Engineer: The target is a response regulator receiver domain-containing protein from Rikenellaceae.

Target sequence: MKILVVEDDEVTLKALEYRLRLSGYDISIASDGEVATKLIKGETFDLIVSDILMPHANGMELLNLVRREMKLSTPFIVMSFLGQPGNTRKAMEIGASDYVEKPIDVDELIAKIEKYKR

Starting nanobody, numbered sequentially along the chain: QVQLVESGGGVVQAGGSLRLSCAASGSTSSISALAWYRQAPGNVRRLVAAITARRGYTNYEDSVRGRFTISRDNAENTVSLQMNSLKPEDTAIYYCNVQGVDVARLTLWGSWGQGTQVTVSS

Predicted starting complex, target first:
Amino acid sequence: MKILVVEDDEVTLKALEYRLRLSGYDISIASDGEVATKLIKGETFDLIVSDILMPHANGMELLNLVRREMKLSTPFIVMSFLGQPGNTRKAMEIGASDYVEKPIDVDELIAKIEKYKR
Amino acid sequence: QVQLVESGGGVVQAGGSLRLSCAASGSTSSISALAWYRQAPGNVRRLVAAITARRGYTNYEDSVRGRFTISRDNAENTVSLQMNSLKPEDTAIYYCNVQGVDVARLTLWGSWGQGTQVTVSS
Repeated sequence: MKILVVEDDEVTLKALEYRLRLSGYDISIASDGEVATKLIKGETFDLIVSDILMPHANGMELLNLVRREMKLSTPFIVMSFLGQPGNTRKAMEIGASDYVEKPIDVDELIAKIEKYKR
Repeated sequence: QVQLVESGGGVVQAGGSLRLSCAASGSTSSISALAWYRQAPGNVRRLVAAITARRGYTNYEDSVRGRFTISRDNAENTVSLQMNSLKPEDTAIYYCNVQGVDVARLTLWGSWGQGTQVTVSS
């Protein structure tokens, strides 16, 4: 299962990469939305995990790219603060598949990823 | 990990201002995000504002946008919430939250303050 993880904090990104690789996933990483956009356009991923709060193409913009521009149904999990329901609701309305709340519980994230494993 | 000390709560008249402060100590270089949450009586704890540690990107609950400002002083490892134009519905316990990574184990963590009461009387 090939997964793209998008997170602007490099230390957090490395921790997620390490923990997800231990579970047997094939992980690609991006530390900003511009890098994430290039990877999404150049490769096929089985699932995308993205933080909403990022520079240059935030998680909402990435979700719009995948759903509206590229018309892909790739599972897309947003990482967000437990915030105003508006941000989570907006992501789900655009077509996010699921969400996890920060601080990320990696076991919870893995359980959600497994829902989309085929 | 990180110890959190909150201050600045209190009682204020509607339309007034308060500034909450949260000082973080310990493994502060591992912090990835800082936030303020609030819990009104009978409700669940909800995000008020968040700021990313390295790049300073902010997110606000819609009801406080334009009235509240979250900021971080990296030198002092302090996160603040400036609350202006306070309303009775802003009455809640406000909690500082910090998130980060345990670099040695590559595990993610979060820590909470004890909470500070903000009461806005009409």

Every structure and outcome here is computed, and none is measured.

The first trial is V101L, in the binder's CDR3. How does predicted binding shift, if at all?

Analyst: It shifts downward. V101 rests against the target's helical residues V11 and T12. Leucine keeps V11 but trades T12 for A15, while the binder's L106 loses target A15 and its L108 loses target L16. The longer side chain probably crowds its CDR3 neighbors, so valine stays.

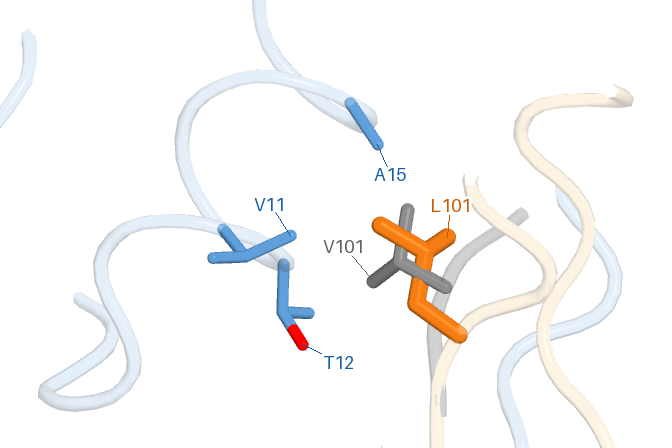
V101L is shown beside target V11, T12 and A15, with the old side chain gray, the new one orange and target residues blue. Throughout, dashed lines are the polar contacts of just the one model drawn; the description keeps to bonds found in a majority of the models.

Engineer: Is the CDR3 pair L106I and W109Y bad news for binding?

Analyst: No, the prediction is good news, and both enter the parent sequence. I106 keeps leucine's contacts with target A15 and Y18, adds R19, and hydrogen-bonds to R19 through its own backbone. Binder position 109 only grazes target P103 with either ring. That points to isoleucine seating the loop better on the helix, though neither substitution is tested alone.

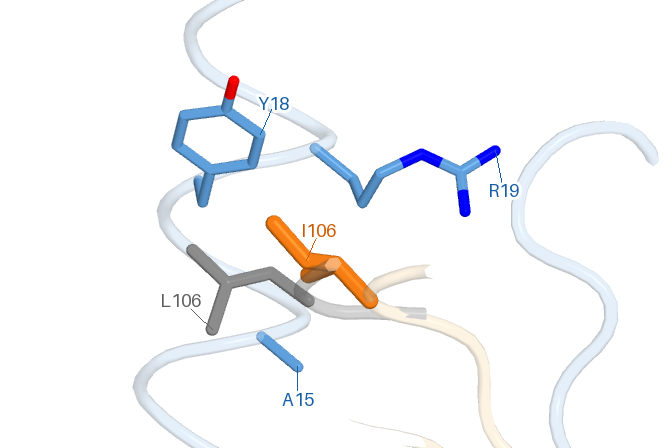
L106I is shown with target A15, Y18 and R19.

Engineer: Consider A33P in CDR1 with Y57F in CDR2. Do they raise, lower or preserve binding?

Analyst: They lower it sharply in the model and are dropped. A33 lies against target F81, whereas proline finds no lasting contact. F57 retains target M54 and adds P55. Some contacts form elsewhere, but the binder's Q99 loses target F81 and K102. Proline may distort CDR1 and loosen the hold on F81, although the missing tyrosine hydroxyl could also matter.

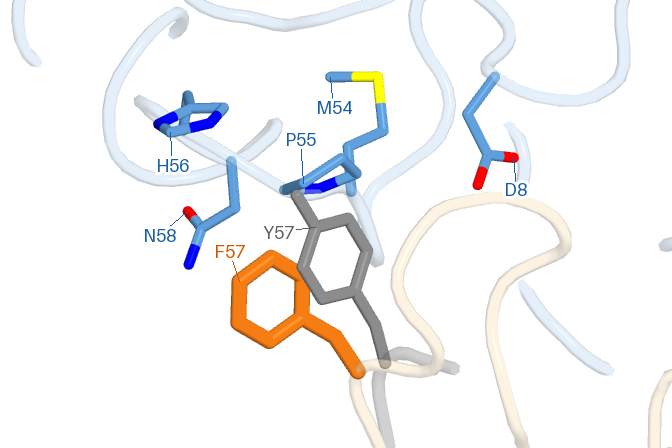
Y57F is shown with target D8, M54, P55, H56 and N58.

Engineer: How does binding shift with G110P, in CDR3?

Analyst: Predicted binding shifts far downward, so glycine stays. Proline turns a glancing contact with target P103 into a firmer one. However, the binder's A33 and Q99 both lose target F81, and its framework L47 loses a backbone hydrogen bond with target G83. Proline's constrained backbone probably resets the pose, at a cost that the new contacts cannot repay.

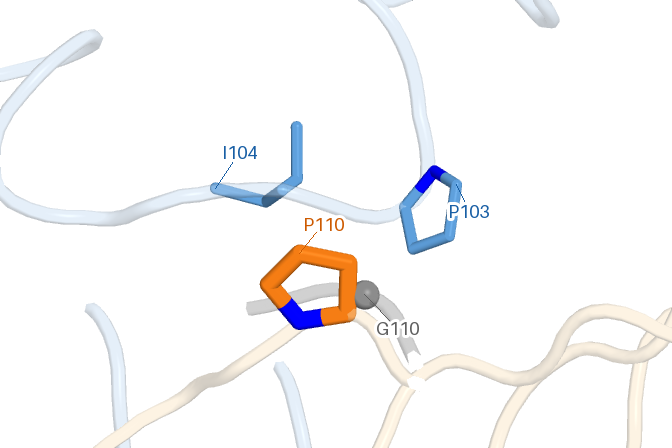
G110P is shown with target P103 and I104, with the old binder laid onto the new pose.

Engineer: Is L108F, also in CDR3, bad news?

Analyst: No, it's predicted to be good news, and it joins the parent sequence. Leucine touches target T12, L16 and I104. Phenylalanine keeps these and reaches A15, P103 and V106 too. The broad ring seems to fill this largely nonpolar pocket between helix and loop more completely, and here the gain belongs to a single substitution.

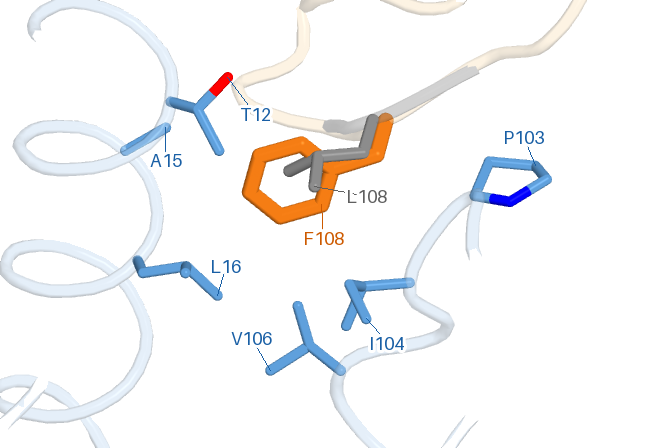
L108F is shown with target T12, A15, L16, P103, I104 and V106.

Engineer: Take N59S in CDR2 with F108W. Is binding raised, lowered or preserved?

Analyst: Lowered, by prediction, so neither is kept. Serine touches target L53 just as asparagine does. Tryptophan retains most of phenylalanine's pocket contacts but misses target V106. The larger ring may fit less well, or the shorter serine may be responsible. A salt bridge gained between binder R54 and target D9 does not rescue the pair.

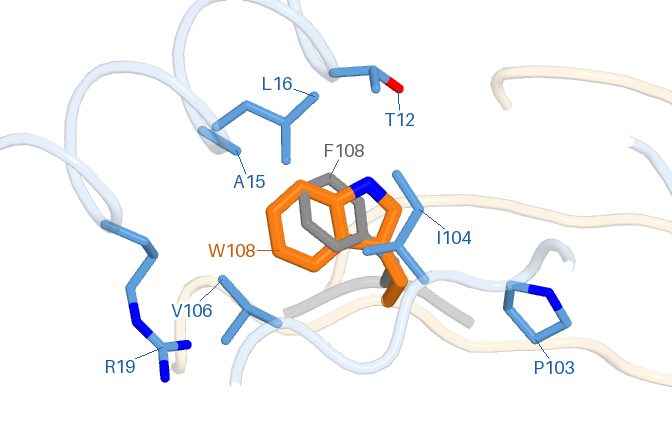
F108W is shown with target T12, A15, L16, R19, P103, I104 and V106.

Engineer: What shift comes with Q99Y and G110A, both in CDR3?

Analyst: Predicted binding hardly shifts, and the parent sequence stands. Y99 keeps glutamine's contacts with target F81 and K102 and adds P103, which A110 also meets more firmly than glycine does. Binder R54 forms its salt bridge with target D9, and binder N59 hydrogen-bonds to target Q84. These extra contacts bring no net benefit, for reasons the structure leaves unclear.

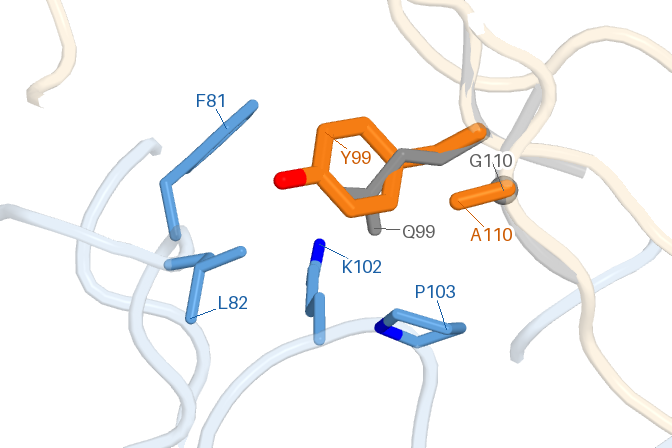
Q99Y and G110A are shown with target F81, L82, K102 and P103.

Engineer: Are A33V in CDR1 and T52S in CDR2 bad news together?

Analyst: No, they're good news in the model, and both are carried forward. Valine keeps alanine's contact with target F81 and extends to L53. T52 only brushes target D8, while the smaller serine settles against M54. Binder A50 loses target F81, but binder R54 engages target D9 and V11. Adding nonpolar bulk at one position and trimming the other may improve the fit around L53, though the credit cannot be divided.

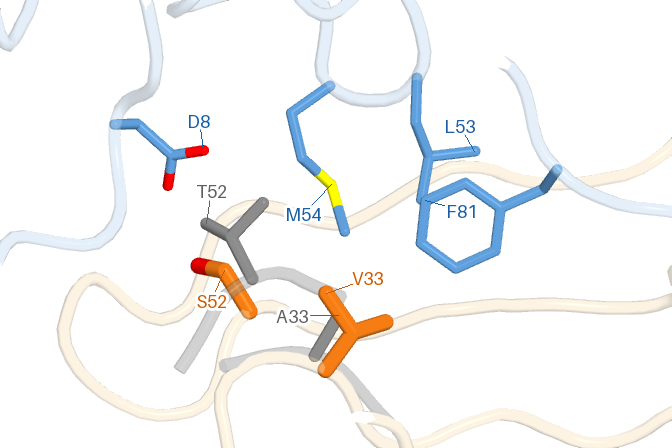
A33V and T52S are shown with target D8, L53, M54 and F81.

Engineer: Consider S52E with V103I in CDR3. Do they raise, lower or preserve binding?

Analyst: They lower predicted binding greatly and are discarded. Glutamate gives up serine's contact with target M54 and brings a negative charge close to target D8 and D51, making repulsion the likely cause. Binder N59 also loses its hydrogen bond to the backbone of target L53. Binder position 103 goes from skimming target V11 to having no stable contact.

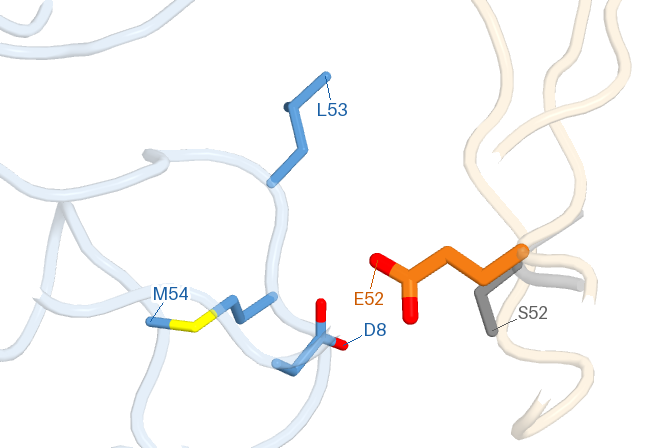
S52E is shown with target D8, L53 and M54.

Engineer: How does binding shift with S52P and Y109E?

Analyst: It shifts steeply downward in the prediction, so the parent sequence is unchanged. Proline loses target M54 without finding another partner. Binder N59 again loses its hydrogen bond to target L53, and framework R46 leaves target P85. Binder position 109 stays marginal beside target P103. Proline may disturb CDR2, but a cost from replacing the aromatic ring with a charge cannot be excluded.

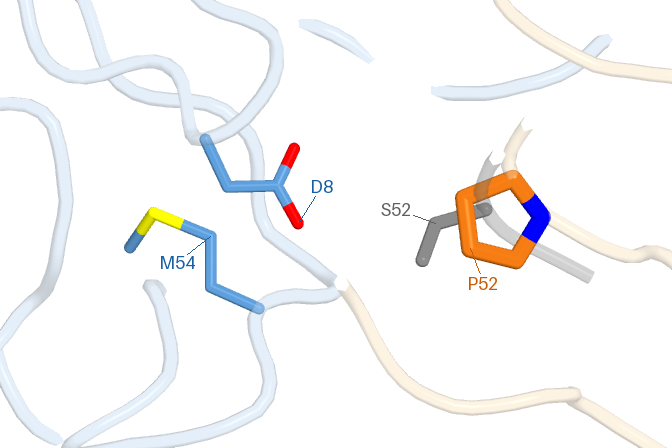
S52P is shown with target D8 and M54.

Engineer: Is the CDR2 pair S52N and Y57Q bad news?

Analyst: Yes, it's predicted bad news, and both are left behind. Asparagine leaves target M54 and only skims D8 and D9. Y57 lies against target M54 and H56 and hydrogen-bonds to H56. Glutamine preserves the H56 interactions but exchanges M54 for P55. Both positions thus let go of the methionine, which plausibly explains the decline, along with the lost bond from binder N59 to target L53.

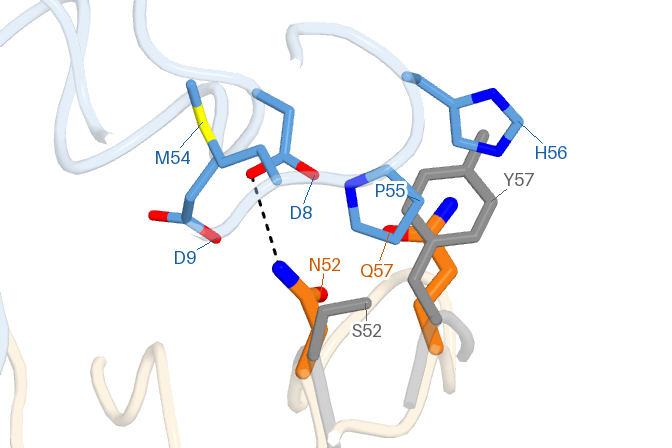
Y57Q and S52N are shown with target D8, D9, M54, P55 and H56.

Engineer: Take V33A with T107L in CDR3. Raised, lowered or preserved?

Analyst: Computed binding is lowered, so V33 and T107 stay. Alanine holds target F81 but no longer reaches L53. Binder A50 regains target F81, while binder V101 loses target A15. Position 107 of the binder scarcely meets target R19 with either side chain. This supports a role for valine's extra bulk, without isolating it.

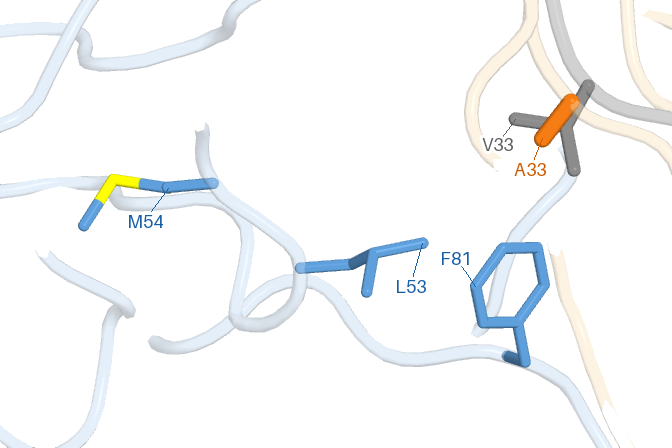
V33A is shown with target L53, M54 and F81.

Engineer: Which way does binding shift with N59P and F108Q?

Analyst: Far downward, in the model, and neither is retained. Proline loses asparagine's contact with target L53 and its hydrogen bond to that residue's backbone. Glutamine gains a hydrogen bond to the backbone of target I104 but abandons A15, L16 and V106. The backbone bond between binder L47 and target G83 also disappears. A polar side chain probably suits the greasy pocket poorly, though either substitution could be costly.

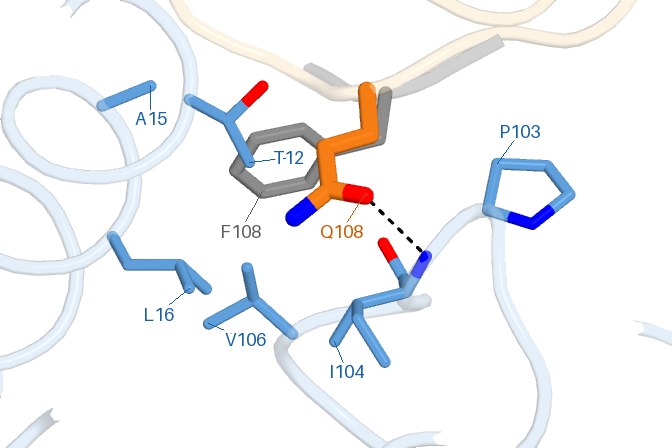
F108Q is shown with target T12, A15, L16, P103, I104 and V106.

Engineer: Is S52L on its own bad news?

Analyst: Yes, the prediction is bad news, and serine remains. Leucine loses target M54 and makes only faint contact with D8, L53 and P55. The binder's N59 loses its hydrogen bond to target L53, and its R46 and Q99 lose target P85 and P103, respectively. Leucine carries no charge, so the likely problem is limited room, consistent with the other replacements for serine.

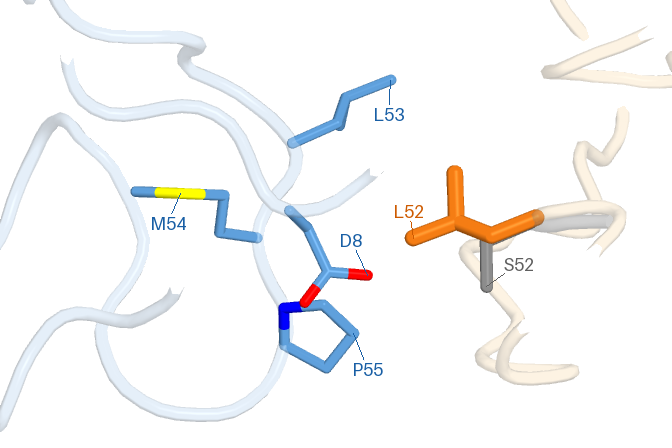
S52L is shown with target D8, L53, M54 and P55.

Engineer: Consider S32T in CDR1 with G110A. Do they raise, lower or preserve binding?

Analyst: They are expected to lower it and are not adopted. Threonine meets target D9 as serine does, and alanine firms up the contact with target P103, but binder V101 loses target T12. G110A was part of a neutral pair earlier, which casts some suspicion on threonine. The parent sequence differs now, however, and the contacts offer no clear explanation.

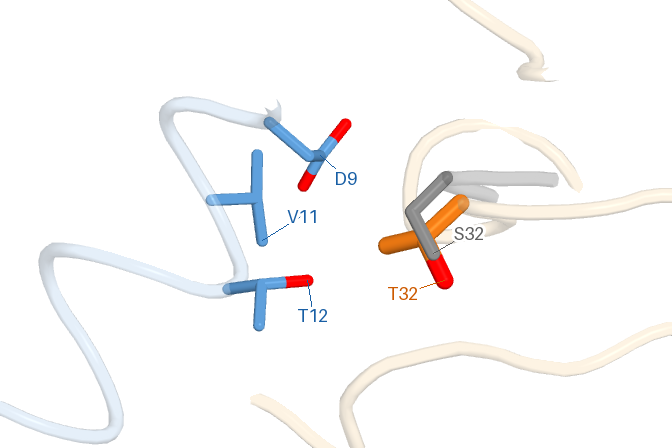
S32T is shown with target D9, V11 and T12.

Engineer: How does binding shift with I106L and F108W?

Analyst: Predicted binding shifts downward, so I106 and F108 stay. Leucine keeps target A15 and Y18 but loses R19, including the hydrogen bond. This time tryptophan reaches all of phenylalanine's partners, yet binder V101 loses target T12 and A15. The bigger ring may displace its neighbor, or the loop may sit less well without isoleucine.

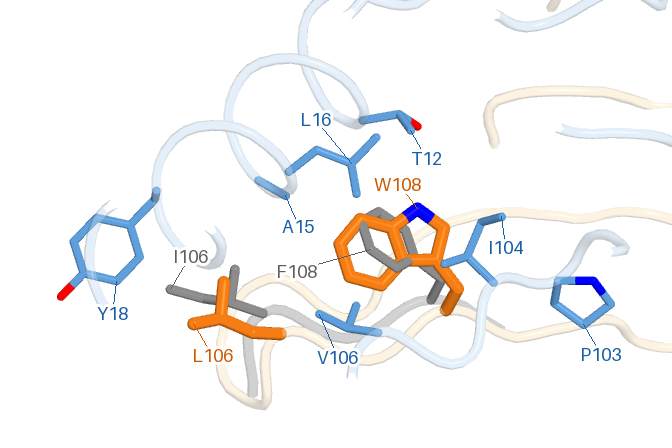
F108W and I106L are shown with target T12, A15, L16, Y18, P103, I104 and V106.

Engineer: Are Y57H and F108S bad news?

Analyst: Yes, very bad news by prediction, and both are dropped. Histidine hydrogen-bonds to target D8 and touches P55 and H56, but loses M54 and tyrosine's hydrogen bond to H56. Serine retains only target P103 and I104, leaving T12, A15, L16 and V106. Emptying the pocket probably costs a great deal, though histidine may contribute.

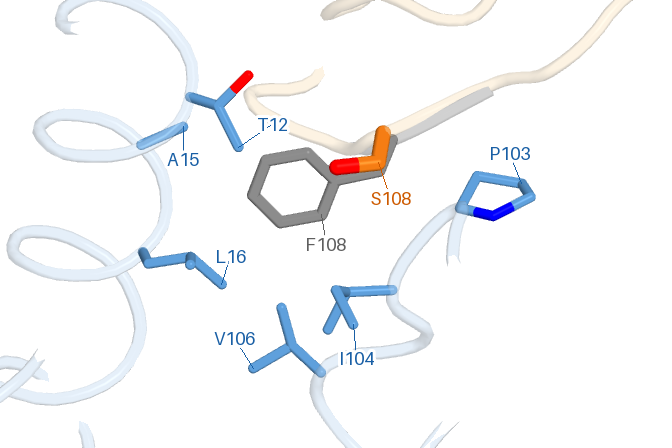
F108S is shown with target T12, A15, L16, P103, I104 and V106.

Engineer: Which design is best overall?

Analyst: The one carrying A33V, T52S, L106I, L108F and W109Y. It is predicted to bind far better than the start, with a confidently modelled interface.

Final sequence: QVQLVESGGGVVQAGGSLRLSCAASGSTSSISVLAWYRQAPGNVRRLVAAISARRGYTNYEDSVRGRFTISRDNAENTVSLQMNSLKPEDTAIYYCNVQGVDVARITFYGSWGQGTQVTVSS

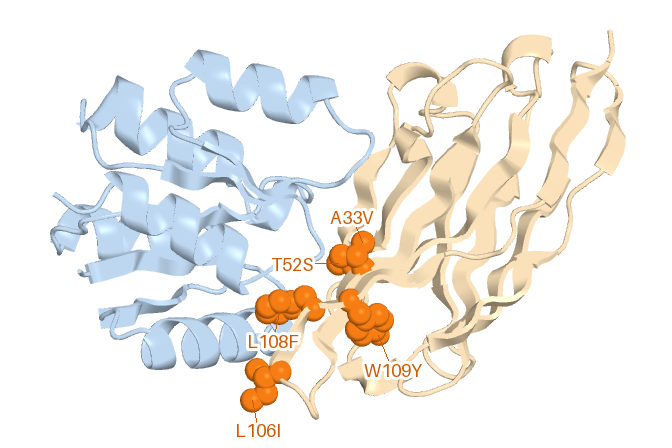
The whole final complex is shown with the target pale blue, the binder pale orange and the side chains that differ from the start as orange spheres.

Engineer: What does this target want from a binder?

Analyst: The predictions favor close nonpolar packing with carefully sized side chains. In CDR3, phenylalanine at 108 has the clearest support, filling the pocket around target L16, I104 and V106. The branched V101 and I106 lie along the neighboring target helix, with I106 also hydrogen-bonding to target R19.

At the target's loops, the models favor binder V33 against L53 and F81, a small serine at 52 beside M54, and tyrosine at 57 spanning M54 and H56, though much of that evidence comes from paired substitutions. The binder's R54 pairs with target D9, its N59 bonds to the backbone of target L53, and its Q99 touches target F81. Framework Y37, R46, L47 and W112 hold the target stretch from L82 to P85.

The predictions argue against leucine at binder position 101, bulk at 52, negative charge near target D8 and D51, and proline at 110. Designs with proline at 33, 52 or 59, or with tryptophan or a polar residue at 108, also fare worse, always alongside another substitution. A new contact seems to count for little when it unseats those already holding the interface.